A tryptophan on one of the target's helices offered a broad ring for a binder to lean against, amid small side chains and scattered arginines. The target was a transcriptional regulator, possibly just one domain of it, and its partner was a 63-residue minibinder. Every structure and binding outcome here was computed rather than measured.

The target sequence: MAGRNDPQGSNRDIRDDFRAEIREFLGTRRARVTPEQAGLPLYGGERRRVTGLRREEVALLAGISSEYYTRLERGNATGVSESVIEGIAQALQLDEAERIHLLDLLRGAGTTRPPRRRPAQKRVRPTVQRVLDSMAGTPAFILSGRGDNLAANHLGRALFSPVYADPVRPPNNARFVFLSPHATEFFRHWDEVAGDTVAMLRAEAGRDLYDRRLTDLIGELSTRSEEFRRRWAAHNVRIHTTGVKLLHHPVVGDLDLPFETFPLPDGPSQFLLTYTAEPHSPSQDALNLLASWAATNNDIKRSTPANNSKPADSAETPD

The starting binder: MLVETIEEEIGGFKVRADIFSDPDGDDYLAIVFLKNLETGKEYLVIIRYDADSNILEVEVKTL

Here is the predicted structure of the unmutated complex.
């Protein structure tokens, strides 16, 4: 039914769509919260015709007038403040995704340009984690575009154990490169890695202008690392999706590891990073030793002798 | 994507800025390093703005 080319009709249709979406979203969320769940007193319940919250009850909980909330629910309020949005989110007990959706809906209703949505960082899908876990002899990771370690297999966590020593979660490769006192020992060609890391962050800034976690990271690194500031100013370097990483691991010593990087089709951007060793090389021997060490260390850490690693809750749960 | 790098001396400051654009939108991100040439104090300024140069967001950090 694409026969209508009236620009004024097209604008009205868009506004009506926003109003309907606001009304449906708030109405369904209001209907699912009982007065008991919201901490409201129960009166003579025989007269209550609905189990969810009434509009006046949401307004009370959010600290706004009933009439204002009714206009807002109908999509007829403009310029809704952040504090009002937060009050409504709390009254309706919205989760983080629902709160972000409400913000987008209410801000969109007040402008001719829809507000830019910040993409939520997707959790790594369980089927992707199973692929990582199936690669027992190949260290592998899922990385974000800003260098967060979103997932890893067992050998990957062992290989990059110095990165995981940082208590910040998810662990971040740029934080390790520029802020850890161990990075220059771990990366035998640290200068190259530092340049590549800066290039990665510059490219990510160009891919997602709205990623505040990225600009917070750039700010932290700029504040705490003169080497980061200097290299950011240098303007250079191509991103390498393949190459050889030259490492000095604290347990197994030197490793020369070819790596490959594969983009995943998920948003926000996720990348599969894998390492291999040349067959029959000292690096392959070191990886095999690392795998043995990690299996022994894992058994000691669990305090019970369970070698079953099928439950990946710990790999999935901590962001 | 990076669309411009600016390096200038203006009003006693050394200014180094990288400007990124959204190829599908109207918005810009500028990551700006400032150094006061007299005092040596340095700042990072992060600015988001639109195609009409309206400032959407500004953050300033002392380095």
């Amino acid at each position: 039914m694409a026969g209508r080319n009236d620009p004024q009709g097209s604008n009205r249709d868009i506004r009506d769509d926003f109003r309907a979406e606001i009304r449906e979203f708030l109405g369904t969320r209001r209907a699912r919260v009982t007065p008991e769940q919201a901490g409201l007193p129960l009166y003579g319940g025989e007269r209550r015709r609905v189990t969810g919250l009434r509009r006046e009850e949401v307004a009370l909980l959010a600290g706004i007038s009933s009439e204002y909330y009714t206009r807002l629910e109908r999509g007829n309020a403009t310029g809704v403040s952040e504090s009002v949005i937060e009050g409504i989110a709390q009254a309706l007990q919205l989760d983080e995704a629902e709160r972000i959706h409400l913000l987008d809906l209410l801000r969109g209703a007040g402008t001719t340009r829809p507000p830019r949505r910040r993409p939520a960082q997707k959790r790594v899908r369980p089927t992707v984690q199973r692929v990582l876990d199936s690669m027992a002899g190949t260290p592998a990771f899922i990385l974000s575009g800003r260098g967060d370690n979103l997932a890893a297999n067992h050998l990957g966590r062992a290989l990059f154990s110095p990165v995981y020593a940082d208590p910040v979660r998810p662990p971040n490769n740029a934080r390790f490169v520029f802020l850890s006192p161990h990075a220059t020992e771990f990366f035998r060609h640290w200068d190259e890695v530092a340049g590549d890391t800066v290039a990665m962050l510059r490219a990510e800034a160009g891919r997602d202008l709205y990623d505040r976690r990225l600009t917070d990271l750039i700010g932290e690194l700029s504040t705490r690392s003169e080497e980061f500031r200097r290299r950011w100013a240098a303007h250079n370097v191509r991103i390498h999706t393949t190459g050889v990483k030259l490492l000095h691991h604290p347990v197994v010593g030197d490793l020369d590891l070819p790596f490959e990087t594969f983009p995943l089709p998920d948003g926000p951007s996720q990348f599969l990073l894998t390492y291999t060793a040349e067959p029959h090389s000292p690096s392959q021997d070191a990886l095999n030793l690392l795998a043995s060490w990690a299996a022994t260390n894992n058994d000691i850490k669990r305090s019970t002798p369970a070698n079953n690693s099928k439950p990946a809750d710990s790999a999935e749960t901590p962001d | 994507m990076l669309v411009e790098t600016i390096e200038e001396e203006i009003g006693g400051f050394k200014v180094r800025a990288d400007i990124f654009s959204d190829p599908d939108g109207d918005d810009y991100l500028a990551i700006v390093f400032l150094k006061n040439l007299e005092t040596g104090k340095e700042y990072l300024v992060i600015i988001r703005y639109d195609a009409d140069s309206n400032i959407l967001e500004v953050e300033v950090k002392t380095l």

The binder presented a face made of strands. Its Phe20, Leu29, Ile31 and Phe33 covered a patch that included target Ala205, Leu209 and the tryptophan, Trp232. Each design altered the parent sequence, meaning the best one so far.

As far as predicted binding went, L2F with S21A and L29K was detrimental. Binder Leu2 and Ser21 had only grazed the target, whereas Leu29 had rested on target Leu209. A charged lysine may have suited that greasy contact poorly, but the variant had no reliable pose to inspect.

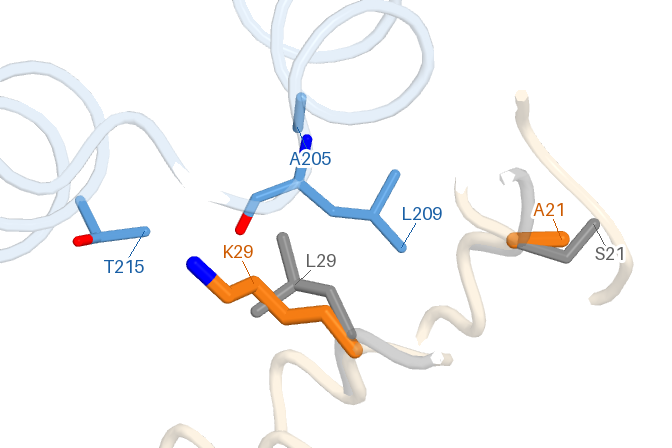
L29K and S21A on the parent's pose near target Ala205, Leu209 and Thr215, with old side chains gray, new ones orange and target residues blue. Throughout, dashed lines are the polar contacts of just the one model drawn; only those that persist from model to model count as bonds in the text.

The L2D, F20Q and R48L variant was predicted to be far less able to bind, and could not be placed with confidence. Binder Phe20 had covered target Ala205 and Gly206, while binder Arg48 had hydrogen-bonded to target Thr215 and the Leu209 backbone. Glutamine lacks the ring and leucine the side-chain donors, so either loss could have mattered.

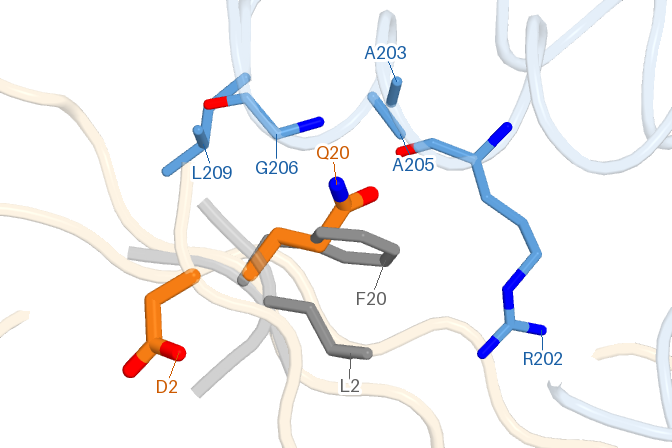
F20Q and L2D on the parent's pose, near target Arg202, Ala205 and Gly206.

The computed effect of D18T with F20L on binding was strongly negative, and no convincing pose emerged. Binder Asp18 had formed a salt bridge with target Arg202 and a hydrogen bond with target Trp232. Threonine gave up the charge, and leucine may have covered less surface than phenylalanine.

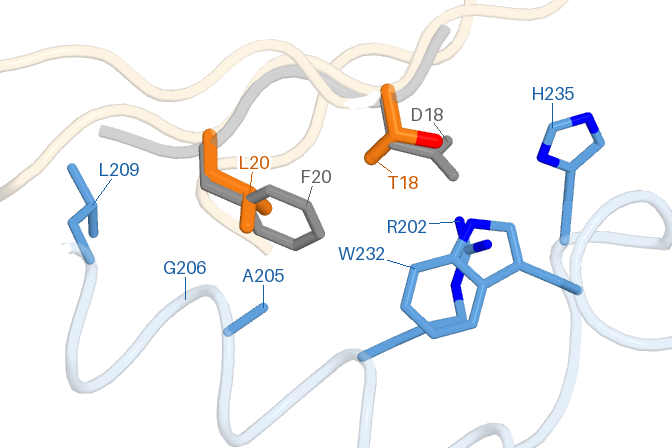
F20L and D18T on the parent's pose, near target Arg202, Ala205 and Trp232.

The modelled verdict on S21N, I31P and F33N was greatly reduced binding, with the pose left uncertain. Binder Ile31 and Phe33 had both leaned on target Trp232, and the phenylalanine also met target Ser222. Proline tends to disrupt strands and asparagine is small and polar, so both fold and packing may have suffered.

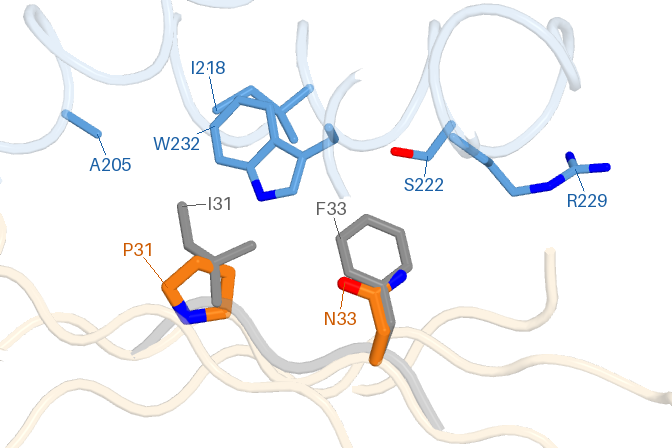
F33N and I31P on the parent's pose, near target Ile218, Ser222 and Trp232.

Against the target, T5I with L56W made for a far better predicted binder, which became the parent sequence. Binder Thr5 had touched target His235 and binder Leu56 had brushed target Arg113, yet neither replacement held a steady contact, so local packing did not explain the gain.

The pose did shift. Binder Phe20 gained target Arg202, and salt bridges to target Arg113 and Arg116 gave way to new ones, from binder Asp22 to target Arg55 and from binder Asp24 to target Arg30. This new seating may have been the benefit.

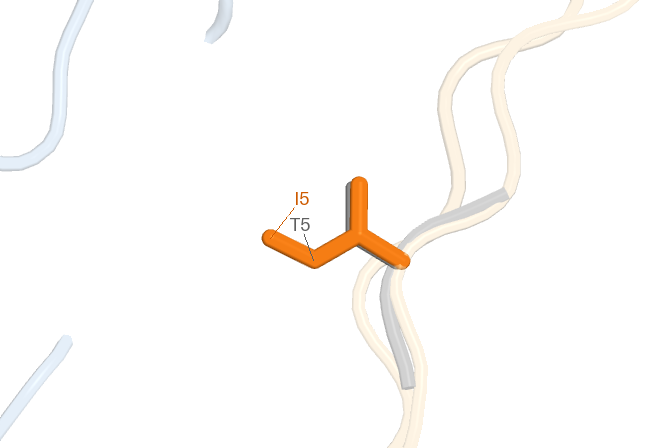
T5I with the old binder laid onto the new pose, and no target residue near enough to draw.

For predicted binding, D18L with L29W and I31V was highly detrimental, leaving no dependable pose. The design removed the acid paired with target Arg202, added bulk where leucine had met target Leu209 and Thr215, and trimmed the side chain against target Ile218 and Trp232. Any of these could have been responsible.

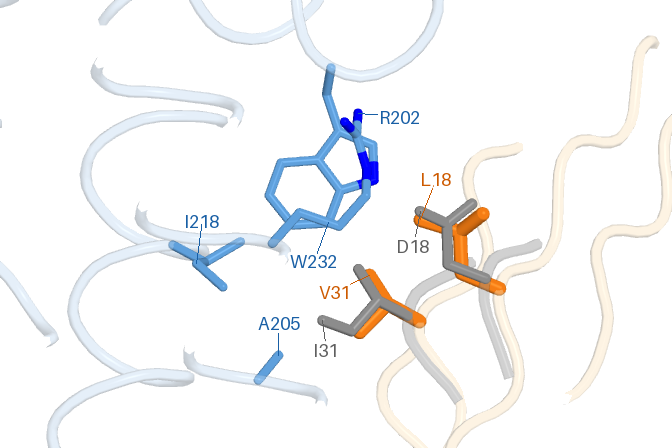
I31V and D18L on the parent's pose, near target Arg202, Ile218 and Trp232.

The D26G and E57D variant was expected to be less able to bind. Glycine lost binder Asp26's salt bridges to target Arg55 and Arg74, while the shorter acid at 57 still reached target Arg212. The pose moved and binder Asp22 and Asp24 also lost bridges, suggesting a loosened loop.

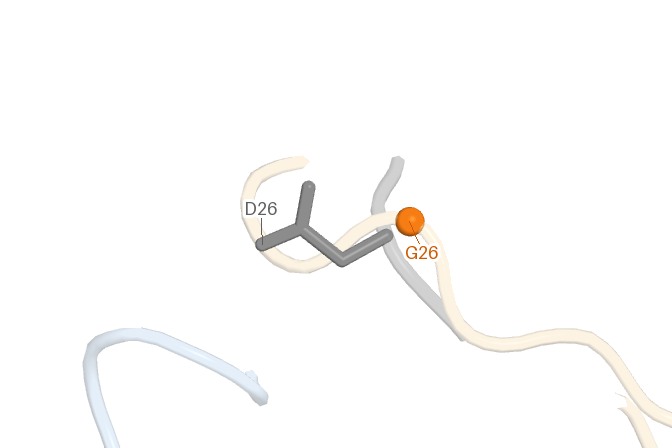
D26G in the new pose, with no target residue close enough to show.

The predicted effect of L29F, E42V and L63M on binding was sharply negative. Valine could not replace binder Glu42's salt bridge to target Arg229. The other substitutions reshaped leucines that had met target Leu209 and Thr215, and target Ser222 and Arg229, respectively. Without a trustworthy pose, the cause stayed open.

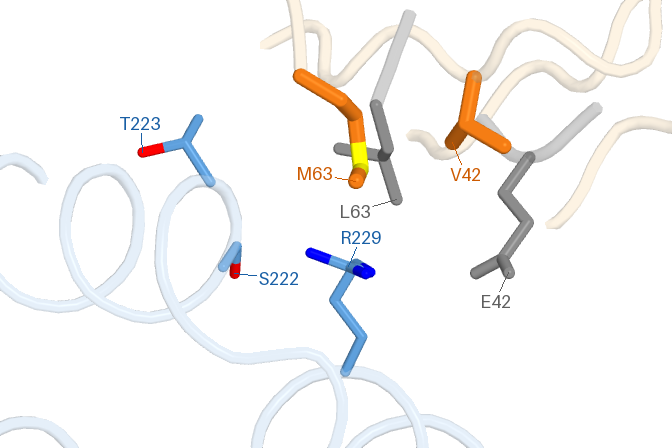
L63M and E42V beside target Ser222, Thr223 and Arg229.

The computed verdict on R16I, S21V and R48L was much reduced binding. Binder Ile16 still touched target Ala233 but lost the hydrogen bond to its backbone, and position 21 remained peripheral. Binder Leu48 lay against target Leu209 and Tyr210 in a shifted pose, giving up arginine's hydrogen bonds to target Thr215 and the Leu209 and Asp211 backbones. Nonpolar contact was probably a poor exchange for those bonds.

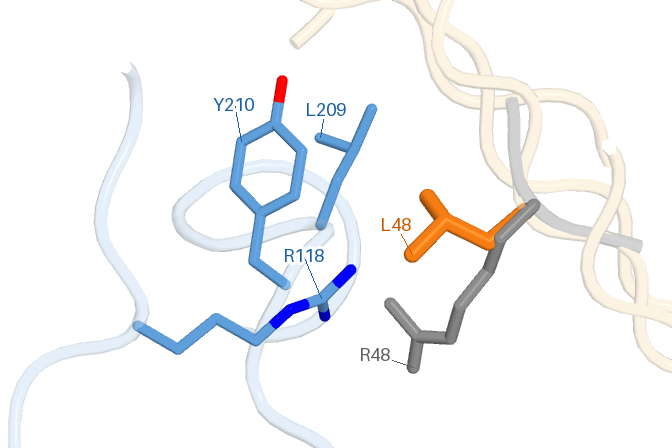
R48L in the new pose, with target Arg118, Leu209 and Tyr210.

Together, D26Q, Y28F and E57Y made for a worse predicted binder. Position 28 only skimmed target Leu209 with either ring. The neutral residues at 26 and 57 found no lasting partners, and losing the acids' bridges to target Arg55, Arg74 and Arg212 plausibly contributed as the pose shifted.

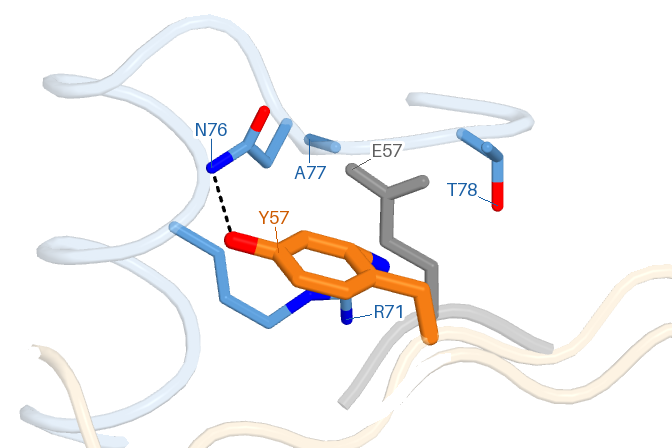
E57Y in the new pose, with target Arg71, Asn76, Ala77 and Thr78.

As far as modelled binding went, D22M with I31V was very detrimental. Methionine traded a salt bridge with target Arg55 for contact with target Leu209, while valine kept target Trp232 but lost Ile218. The binder moved and its Asp24 lost its bridges too, so the cost could not be assigned to one substitution.

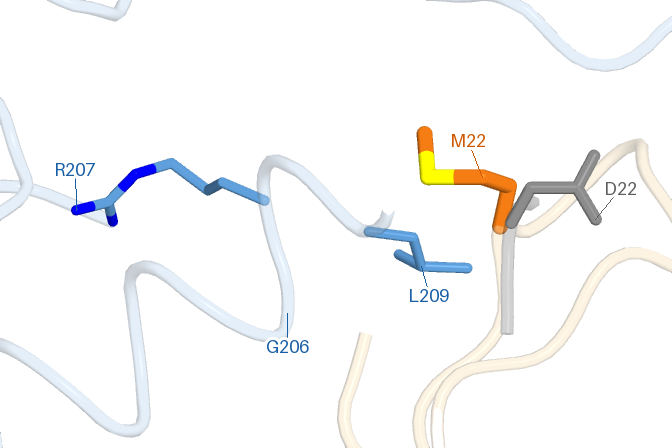
D22M in the new pose, with target Gly206, Arg207 and Leu209.

The R16D, D24N and D50E variant was predicted to be less able to bind. Binder Asp16 hydrogen-bonded to target His235 in place of the Ala233 backbone. Binder Asn24 lost the bridges to target Arg30 and Arg55, and binder Glu50 lost the one to target Arg74. New contacts around target His235 in the shifted pose apparently did not compensate.

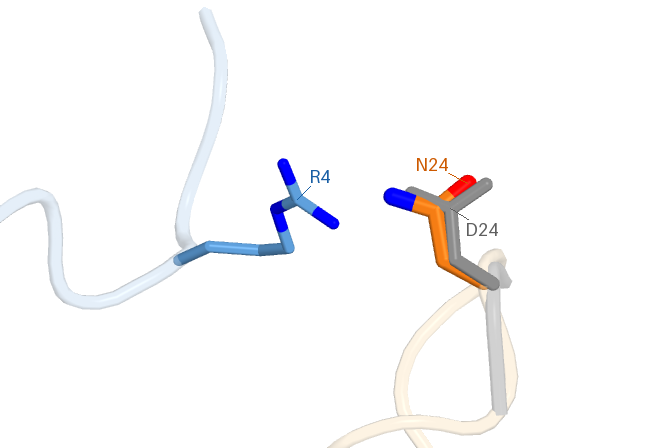
D24N in the new pose, with target Arg4.

The computed effect of E8K, D26E and K61Y on binding was positive, and this design became the parent sequence. Position 8 had no stable target contact before or after, and binder Glu26 lost the aspartate's bridges to target Arg55 and Arg74. Binder Tyr61 sat on target Gly219, as lysine had. A flat ring may cover the exposed backbone at a glycine better, though the contacts did not clearly explain the gain.

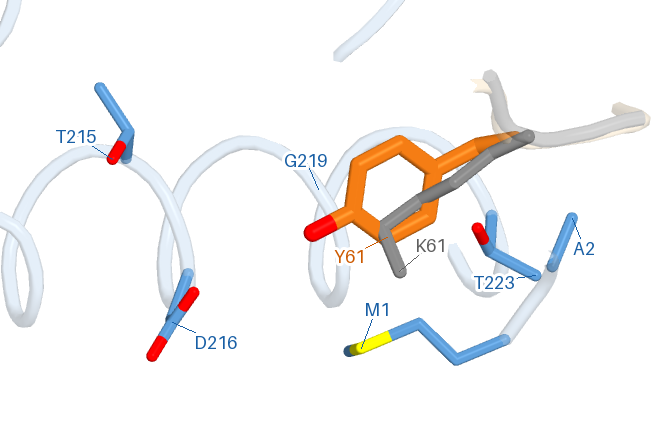
K61Y in the new pose, with target Thr215, Asp216, Gly219 and Thr223.

The predicted verdict on D24N, S53D and E57D was improved binding, and all three were kept. In this parent sequence, binder Asp24 had no persistent contact to lose, and asparagine settled against target Val50. Position 53 remained unengaged, and binder Asp57 preserved the bridge to target Arg212.

Elsewhere, binder Glu26 and Asp27 gained bridges to target Arg30 and Arg55, respectively, and binder Trp56 met target Arg74. D24N and E57D had each appeared in a losing design, so their value may have depended on the accompanying substitutions.

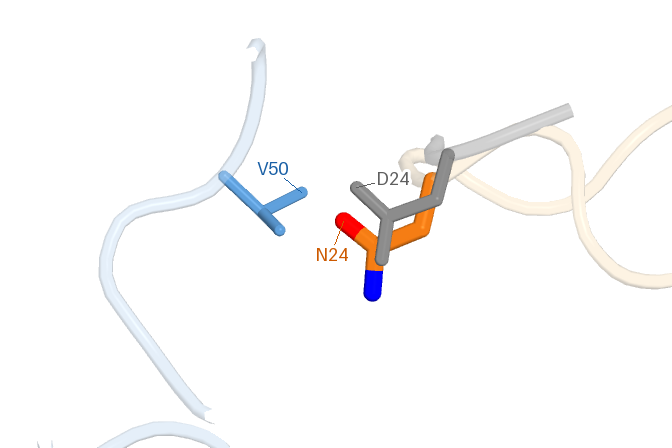
D24N in the new pose, with target Val50.

That design was the best overall, predicted to bind far better than the start. It carried T5I, E8K, D24N, D26E, S53D, L56W, E57D and K61Y.

Its sequence: MLVEIIEKEIGGFKVRADIFSDPNGEDYLAIVFLKNLETGKEYLVIIRYDADDNIWDVEVYTL

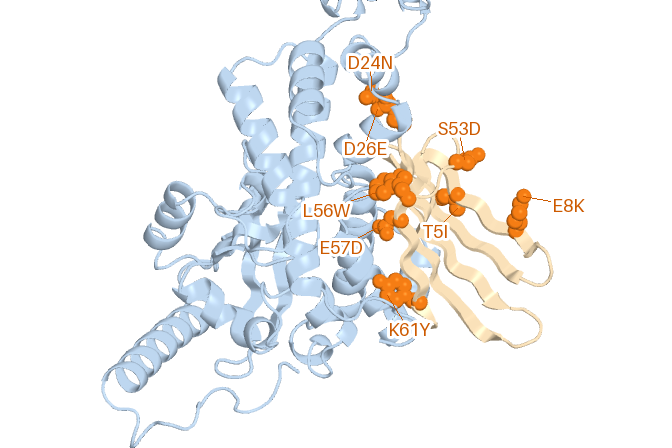
The final complex, with the target pale blue, the binder pale orange and the substituted side chains as orange spheres.

The predictions favored a nonpolar binder center: Phe20 over target Ala205 and Gly206, Leu29 on target Leu209, and Ile31 and Phe33 against target Trp232. Beside it, they favored an acid at binder position 18 for target Arg202 and an arginine at 48 to hydrogen-bond with the target backbone. Around the edge, the best design placed acids at 26, 27, 50, 57 and 59 against target arginines, with Ile5 on target His235, Trp56 on target Arg74 and Tyr210, and Tyr61 on target Gly219.

Because substitutions always came in groups, these preferences remained inferences. With that caution, the predictions argued against making the center polar, resizing its side chains, putting proline in a strand, or exchanging binder Asp18, Asp22 or Arg48 for nonpolar residues.